Reshaping a helical minibinder against MraZ

The starting design is a 66-residue minibinder that lays two helices against MraZ, a transcriptional regulator from an Anaerolineaceae bacterium. The structures and outcomes here are all computed, so they reflect predictions about the interface rather than measured affinities.

Target sequence: MFCGRYKHNIDAKGRMTVPSIYRDNTPGNVVFVTIGFDGNLVAYSRSGFEVFAQAIIAKSFTDPRVRKFKRKFLGYSAELNYDTAGRILIPAYLREFANIEDQVVIVGVGDSFEIWSPEELAKIEEDSADSEANQDYWSELDLSTRGN

Starting binder sequence: SAEEAERAYLRAIEAHFDYFDDWERRHNAGETTPEENRRFRRELAKSVERILIAAQRWQEAEEAEQ

This is the structural model for those sequences.
Amino acid sequence: MFCGRYKHNIDAKGRMTVPSIYRDNTPGNVVFVTIGFDGNLVAYSRSGFEVFAQAIIAKSFTDPRVRKFKRKFLGYSAELNYDTAGRILIPAYLREFANIEDQVVIVGVGDSFEIWSPEELAKIEEDSADSEANQDYWSELDLSTRGN
Amino acid sequence: SAEEAERAYLRAIEAHFDYFDDWERRHNAGETTPEENRRFRRELAKSVERILIAAQRWQEAEEAEQ
């Protein structure tokens, strides 16, 4: 279970600290990081990555097109080991994909955590706040009259 | 159906490689711009998402038929 939001610097080599409570949920001192679908990265434990990729990994290996895609898909992913300081080295191609420079925001989302550039995360949250459906949602929550 | 979901999955994979193989050839030859490379990365993510969705739908269809 990955919860919470953390902001960290990323060093010149591309290393970022993973919160210690997240490391307890990634046995074997390894985390799998791959491209996300919102201009971010997503990180999994080994078992979480296997569940995430099950629909691709478990499909027929007899079809050459499927085998080719499996090889490419694994190339979009990185198996990263924690160093002694609890940091992972995010490869340059993943940092470039997500526009990550010197800071990250780590967001726990249950079975995985996301790694964002702060700027890209702000853009996504701003867009969500402006949606018609989002306004209705917040209006219901704001009906609470708990005063100061 | 499972058969329809399988075909959709295979078509998504074929579309992915039709796009990726062309870009890769041009990129290795030094014929892509930084803007094209950024566009490719966005399209790559979308293509992978479509494949994952199709694979999940295929798995669900097979389970429903069991």

The binder's first helix runs along the target's Arg65, Val66, Lys68, Phe69 and Lys72, mixing nonpolar contacts with salt bridges. Its second helix covers a greasy surface that includes the target's Phe37, Ile56, Phe69, Phe73 and Tyr76. Every mutation is in the binder, and each mutant is compared with the working design, meaning the best one so far.

What does Ile51Val do in the second helix? Result: the predicted effect is neutral. Valine is one carbon smaller than isoleucine but still rests against the target's Phe69. A hydrogen bond from binder Gln59 to target Lys59 disappears at no evident cost. The working design keeps isoleucine.

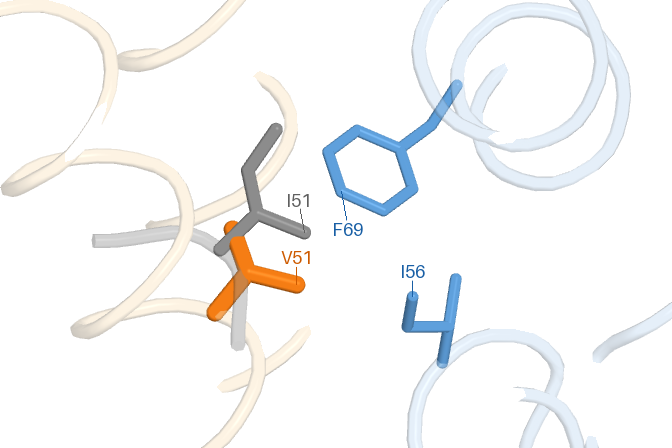
Ile51Val beside the target's Ile56 and Phe69, with the old side chain gray, the new one orange and target residues blue, as in all the close-ups. Here and below, any dashes link polar atoms that lie close in one sampled model; the description keeps to bonds found in a majority of the models.

How do Leu44Val and Trp58Phe fare together in the second helix? Result: the prediction hardly moves. The shorter valine gives up leucine's contact with the target's Tyr76, while phenylalanine leans on the target's Lys59 as tryptophan did. The pair is tolerated but not adopted.

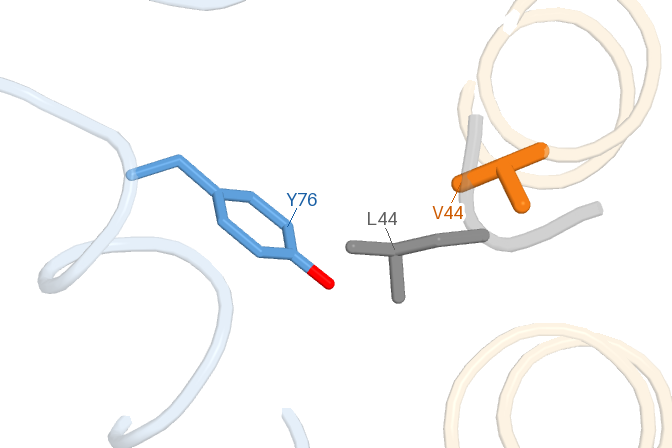
Leu44Val with the target's Tyr76.

What about Leu10Tyr in the first helix? Result: there is no clear predicted effect. Leucine only grazes the target's Asp63, Arg65 and Val66, and the larger tyrosine settles against all three. Binder Ile13 loses touch with target Val66, however, and binder Ala55 with target Ala55, which may offset the gain. Leucine stays.

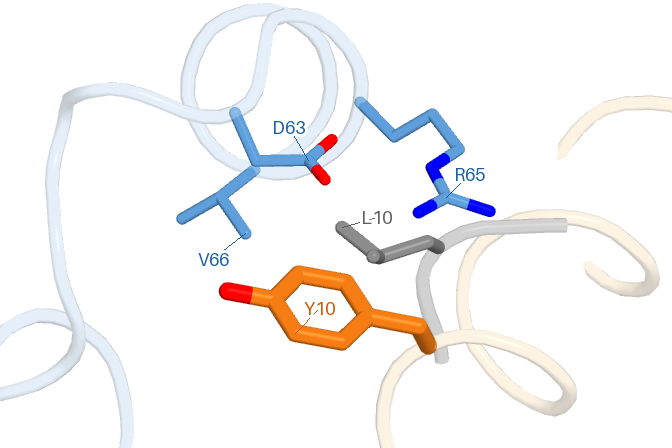
Leu10Tyr with the target's Asp63, Arg65 and Val66.

How does the second helix respond to Glu49Pro? Result: the predicted effect is negative. Glutamate lies against the target's Phe37, whereas the mutant cannot be placed on the target with confidence. Proline lacks the backbone NH that a helix uses for hydrogen bonding, so distortion is a likely cause. The mutation is dropped.

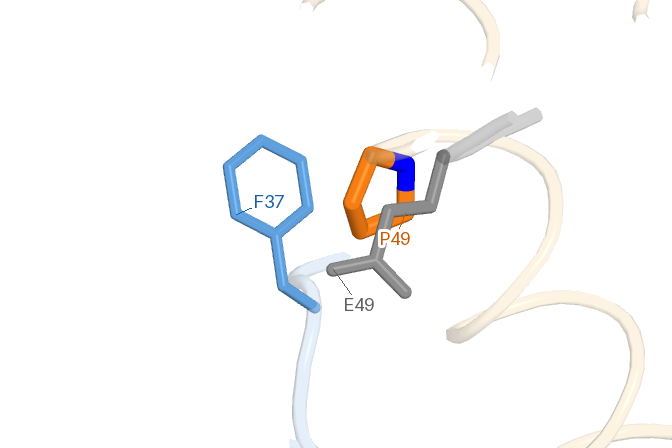
Glu49Pro with the target's Phe37.

What happens with Phe20Val in the first helix? Result: the predicted effect is negligible. The ring lies along the target's Lys72, which valine scarcely reaches, so this contact seems to contribute little. The working design is unchanged.

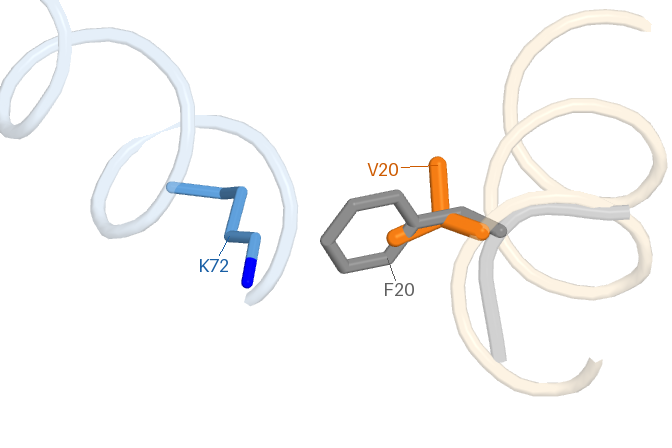
Phe20Val near the target's Lys72, with the old binder superimposed on the new pose.

What comes of pairing Tyr9Ala with Glu14Ala in the first helix? Result: the pair has a negative predicted effect. Tyr9 sits against the target's Lys59 and Val66, and Glu14 forms a salt bridge with the target's Arg65. Alanine offers neither the ring nor the charge, and the mutant's placement becomes uncertain. Either loss or both could be responsible, and both original residues stay.

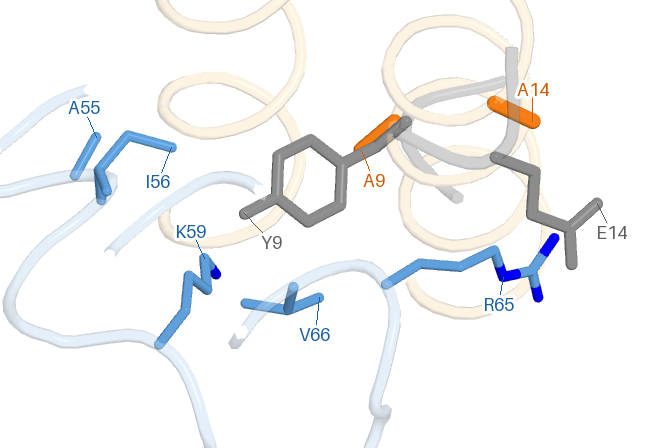
Tyr9Ala and Glu14Ala with the target's Ala55, Ile56, Lys59, Arg65 and Val66.

Where does Phe17Ala, also in the first helix, leave the design? Result: the prediction is essentially unchanged. Phenylalanine touches the target's Lys68, Phe69 and Lys72, and alanine makes no lasting contact. Binder Phe20 picks up the target's Tyr76, which might compensate, but the contacts do not fully explain the tolerance. Phe17 is retained.

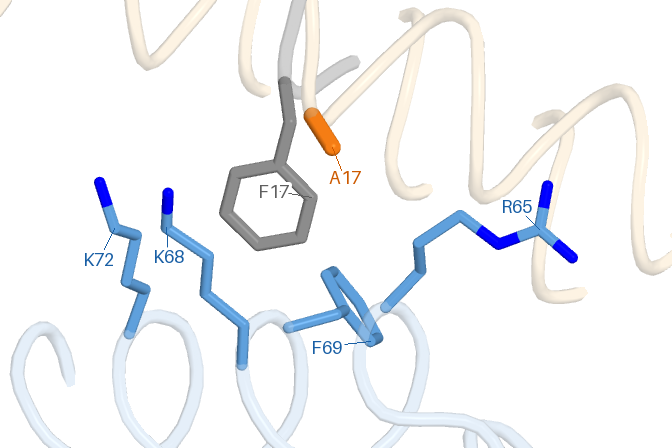
Phe17Ala with the target's Arg65, Lys68, Phe69 and Lys72.

What do His16Trp and Ala45Ser do, one in each helix? Result: their predicted effect is positive. His16 touches the target's Phe69 and hydrogen-bonds to its Tyr76. Tryptophan gives up that bond but spreads its larger ring over the target's Phe69, Lys72 and Phe73. Ala45 only brushes the target, whereas serine hydrogen-bonds to the backbone of the target's Gly36 and Gly39 and nestles against Phe37 and Asp38 in the same loop.

Both changes make chemical sense: a broad ring meets an aromatic patch, and a small hydroxyl meets exposed backbone. Since they arrive together, neither can take the credit alone. Both enter the working design.

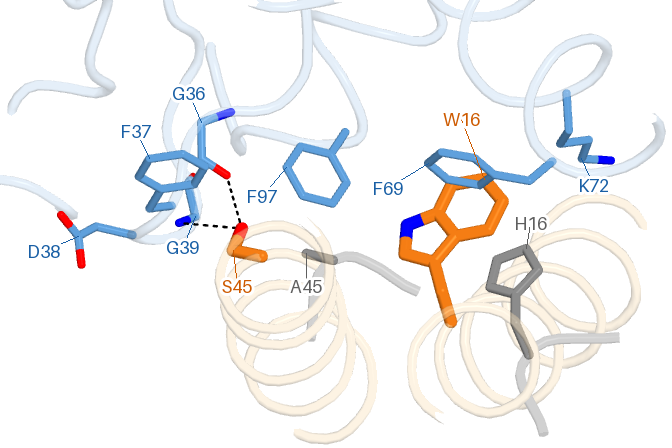
His16Trp and Ala45Ser with the target's Gly36 to Gly39 loop, Phe69, Lys72 and Phe97.

How does Leu52Gln play out in the second helix? Result: the effect is predicted to be negative. Leucine fits against the target's Phe37, Ala55 and Ile56, which glutamine only skims, and binder Lys46 loses its salt bridge to target Asp38. A polar amide is probably a poor match for this oily patch. Leucine remains.

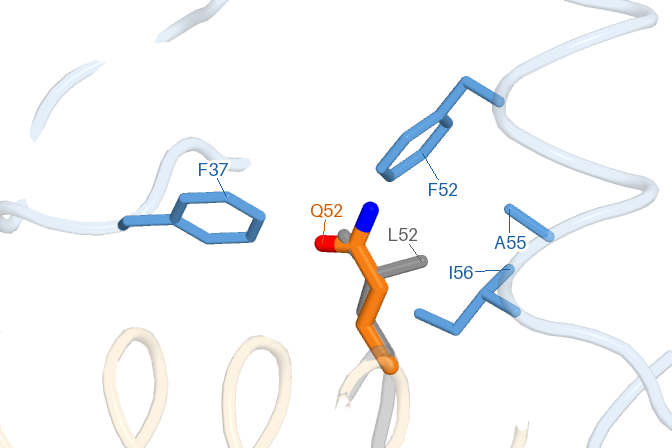
Leu52Gln with the target's Phe37, Phe52, Ala55 and Ile56.

What follows from combining Phe20Met and Leu52Asn? Result: the predicted effect is strongly negative. In the working design, Phe20 touches the target's Lys72 and Tyr76 while Leu52 covers its oily patch, but the mutant has no dependable placement. The glutamine result casts suspicion on asparagine, another polar amide, though methionine may contribute. Neither is kept.

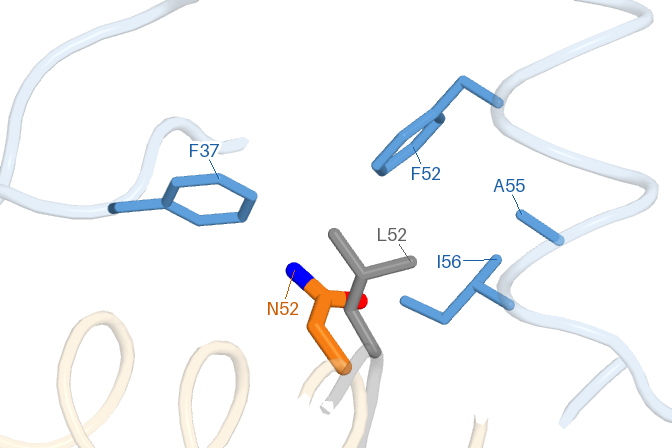
Leu52Asn with the target's Phe37, Phe52, Ala55 and Ile56, the mutant overlaid on the earlier design's pose.

What difference does Ile13Leu make in the first helix? Result: the predicted effect is positive. Both isomers touch the target's Arg65, Val66 and Phe69, so these contacts alone do not explain it. Nearby, binder Phe17 trades target Lys72 for Arg65, and binder Asp21 forms a salt bridge with target Lys68. Leucine's shape, or its greater preference for helices, may help. It joins the working design.

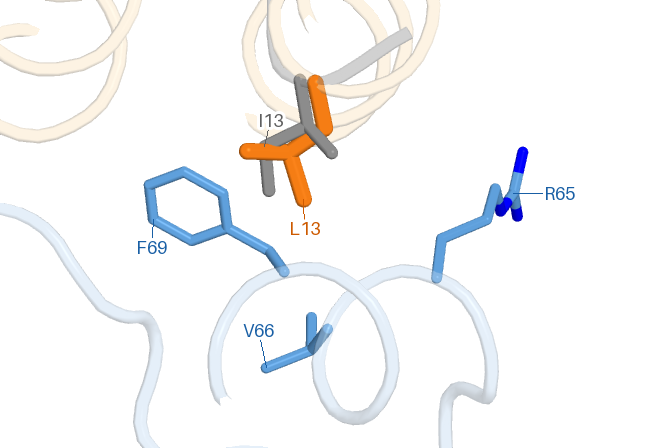
Ile13Leu with the target's Arg65, Val66 and Phe69.

How does Val48Leu fare in the second helix? Result: the prediction shows a large positive effect. In the working design, valine contacts only the target's Phe37. Leucine, one carbon larger, reaches the target's Ile35, Phe37, Ile56, Phe69 and Phe73, apparently filling a hydrophobic pocket that valine leaves partly empty. Binder Trp23 also gains contact with target Phe97, and binder Arg38 pairs with target Glu120, although salt bridges from binder Asp21 and Glu24 are lost. Leu48 is carried forward.

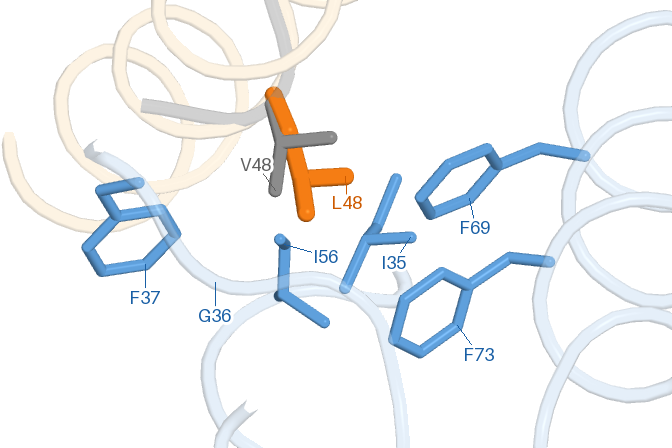
Val48Leu with the target's Ile35, Gly36, Phe37, Ile56, Phe69 and Phe73.

What does Phe17Arg do in the first helix? Result: its predicted effect is negative. The ring now lies across the target's Arg65, Lys68, Phe69 and Lys72, and arginine replaces that packing with a positive charge close to Lys68. Because alanine is tolerated here in the starting design, repulsion is a likelier explanation than loss of the ring alone. Phenylalanine stays.

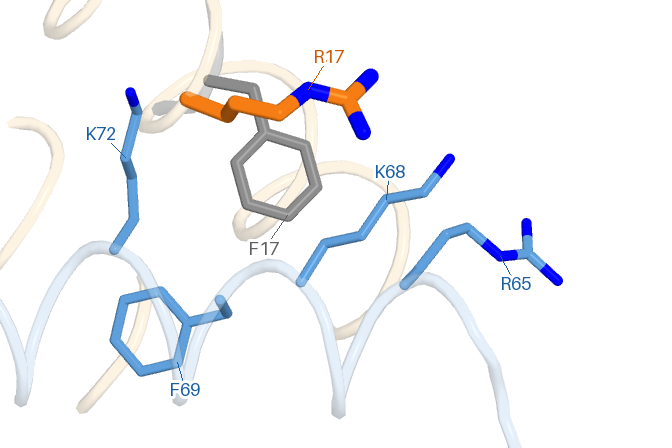
Phe17Arg with the target's Arg65, Lys68, Phe69 and Lys72.

How do Ser45Lys and Glu49Pro behave together in the second helix? Result: a strongly negative effect is predicted. Lysine still touches the target's Asp38 but loses serine's hydrogen bonds to the loop backbone. Proline keeps the contact with the target's Phe37, yet may strain the helix. Proline is already unfavorable alone in the starting design, so lysine's share is uncertain. Both are discarded.

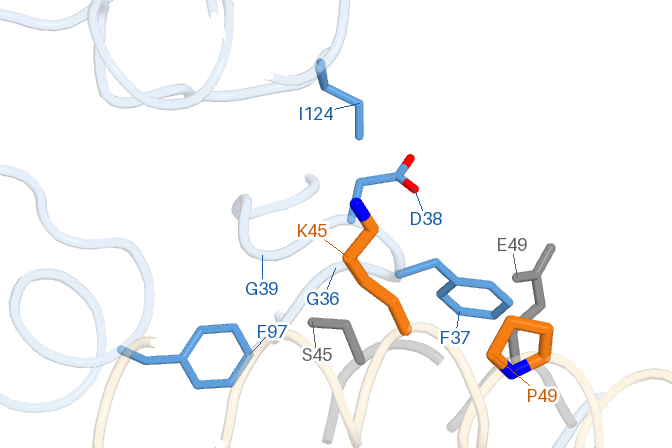
Ser45Lys and Glu49Pro with the target's Gly36 to Gly39 loop, Phe97 and Ile124.

What about Arg41His in the same helix? Result: the predicted effect is negative. Arginine stretches past the target's Gly39, Phe97 and Ala98, hydrogen-bonding to the Phe97 backbone and forming a salt bridge with target Glu120. Histidine keeps the hydrogen bond and touches the target's Glu96 and Phe97, but the salt bridge goes. Arginine's reach and charge both seem useful, and it is retained.

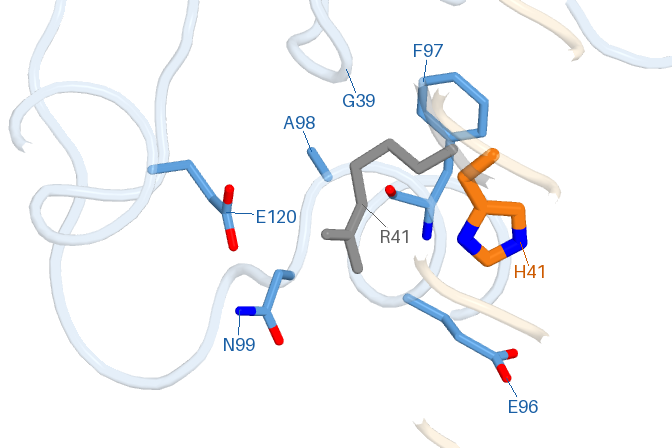
Arg41His with the target's Gly39, Glu96, Phe97, Ala98, Asn99 and Glu120.

How does Trp16Tyr work out in the first helix? Result: the prediction moves in the negative direction. Tryptophan spans the target's Phe69, Lys72 and Phe73, while tyrosine holds only Phe69. This suggests that the site rewards the breadth of the double ring beyond aromatic character alone. Tryptophan stays.

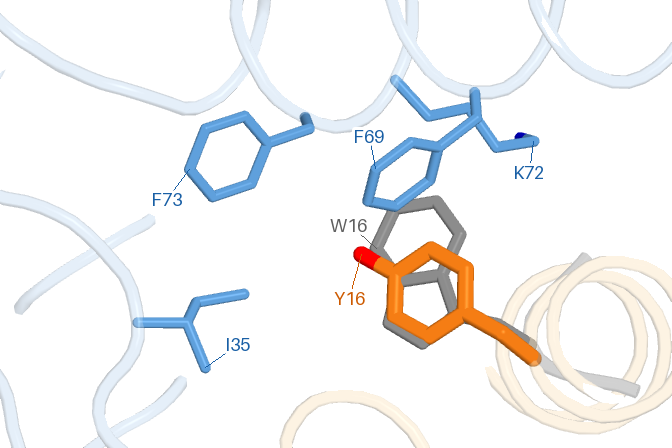
Trp16Tyr with the target's Ile35, Phe69, Lys72 and Phe73.

What does the first helix make of Leu13Pro? Result: the predicted effect is large and negative. Leucine's packing against the target's Arg65, Val66 and Phe69 dwindles to a faint touch on Phe69. Binder Trp16 and Trp23 also lose the target's Phe73 and Phe97 respectively, consistent with proline disturbing the helix beyond its own position. Leucine is kept.

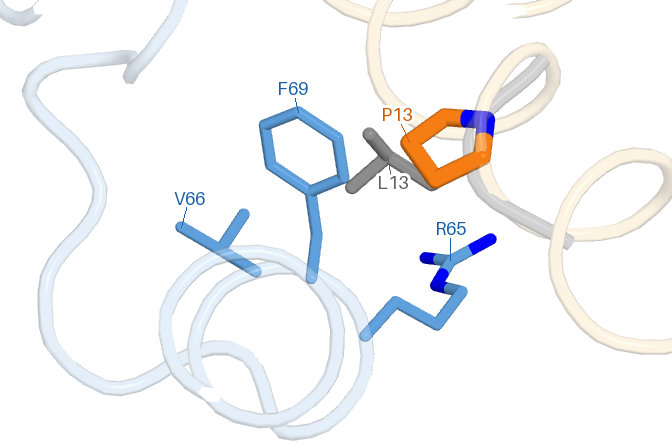
Leu13Pro with the target's Arg65, Val66 and Phe69.

The best design overall carries Ile13Leu, His16Trp, Ala45Ser and Val48Leu. Its interface is modelled with confidence, and the predicted effect relative to the start is strongly positive.

Final binder sequence: SAEEAERAYLRALEAWFDYFDDWERRHNAGETTPEENRRFRRELSKSLERILIAAQRWQEAEEAEQ

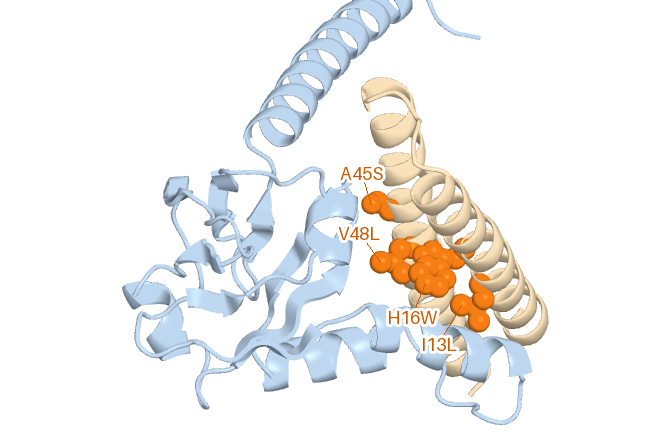
The final complex, with the target pale blue, the binder pale orange and the side chains that differ from the start as orange spheres.

The predictions favor a binder that fills MraZ's hydrophobic surface with well-fitting side chains. Binder Leu48 belongs in the pocket lined by the target's Ile35, Phe37, Ile56, Phe69 and Phe73, with nonpolar Leu52 beside it. On the first helix, they favor leucine at 13 against the target's Val66 and Phe69, and a broad tryptophan at 16 reaching its Phe73.

Around that core, the models favor a long, positive arginine at binder position 41 to meet target Glu120. A small serine at 45 appears to suit the target's Gly36 to Gly39 loop, and Tyr9 and Glu14 are worth keeping as a pair, though none of these three is tested alone. Binder positions 10, 20, 44, 51 and 58 look more forgiving, at least in the starting design. The predictions argue against polar amides at 52, a positive charge at 17 beside the target's Lys68, and proline within either helix.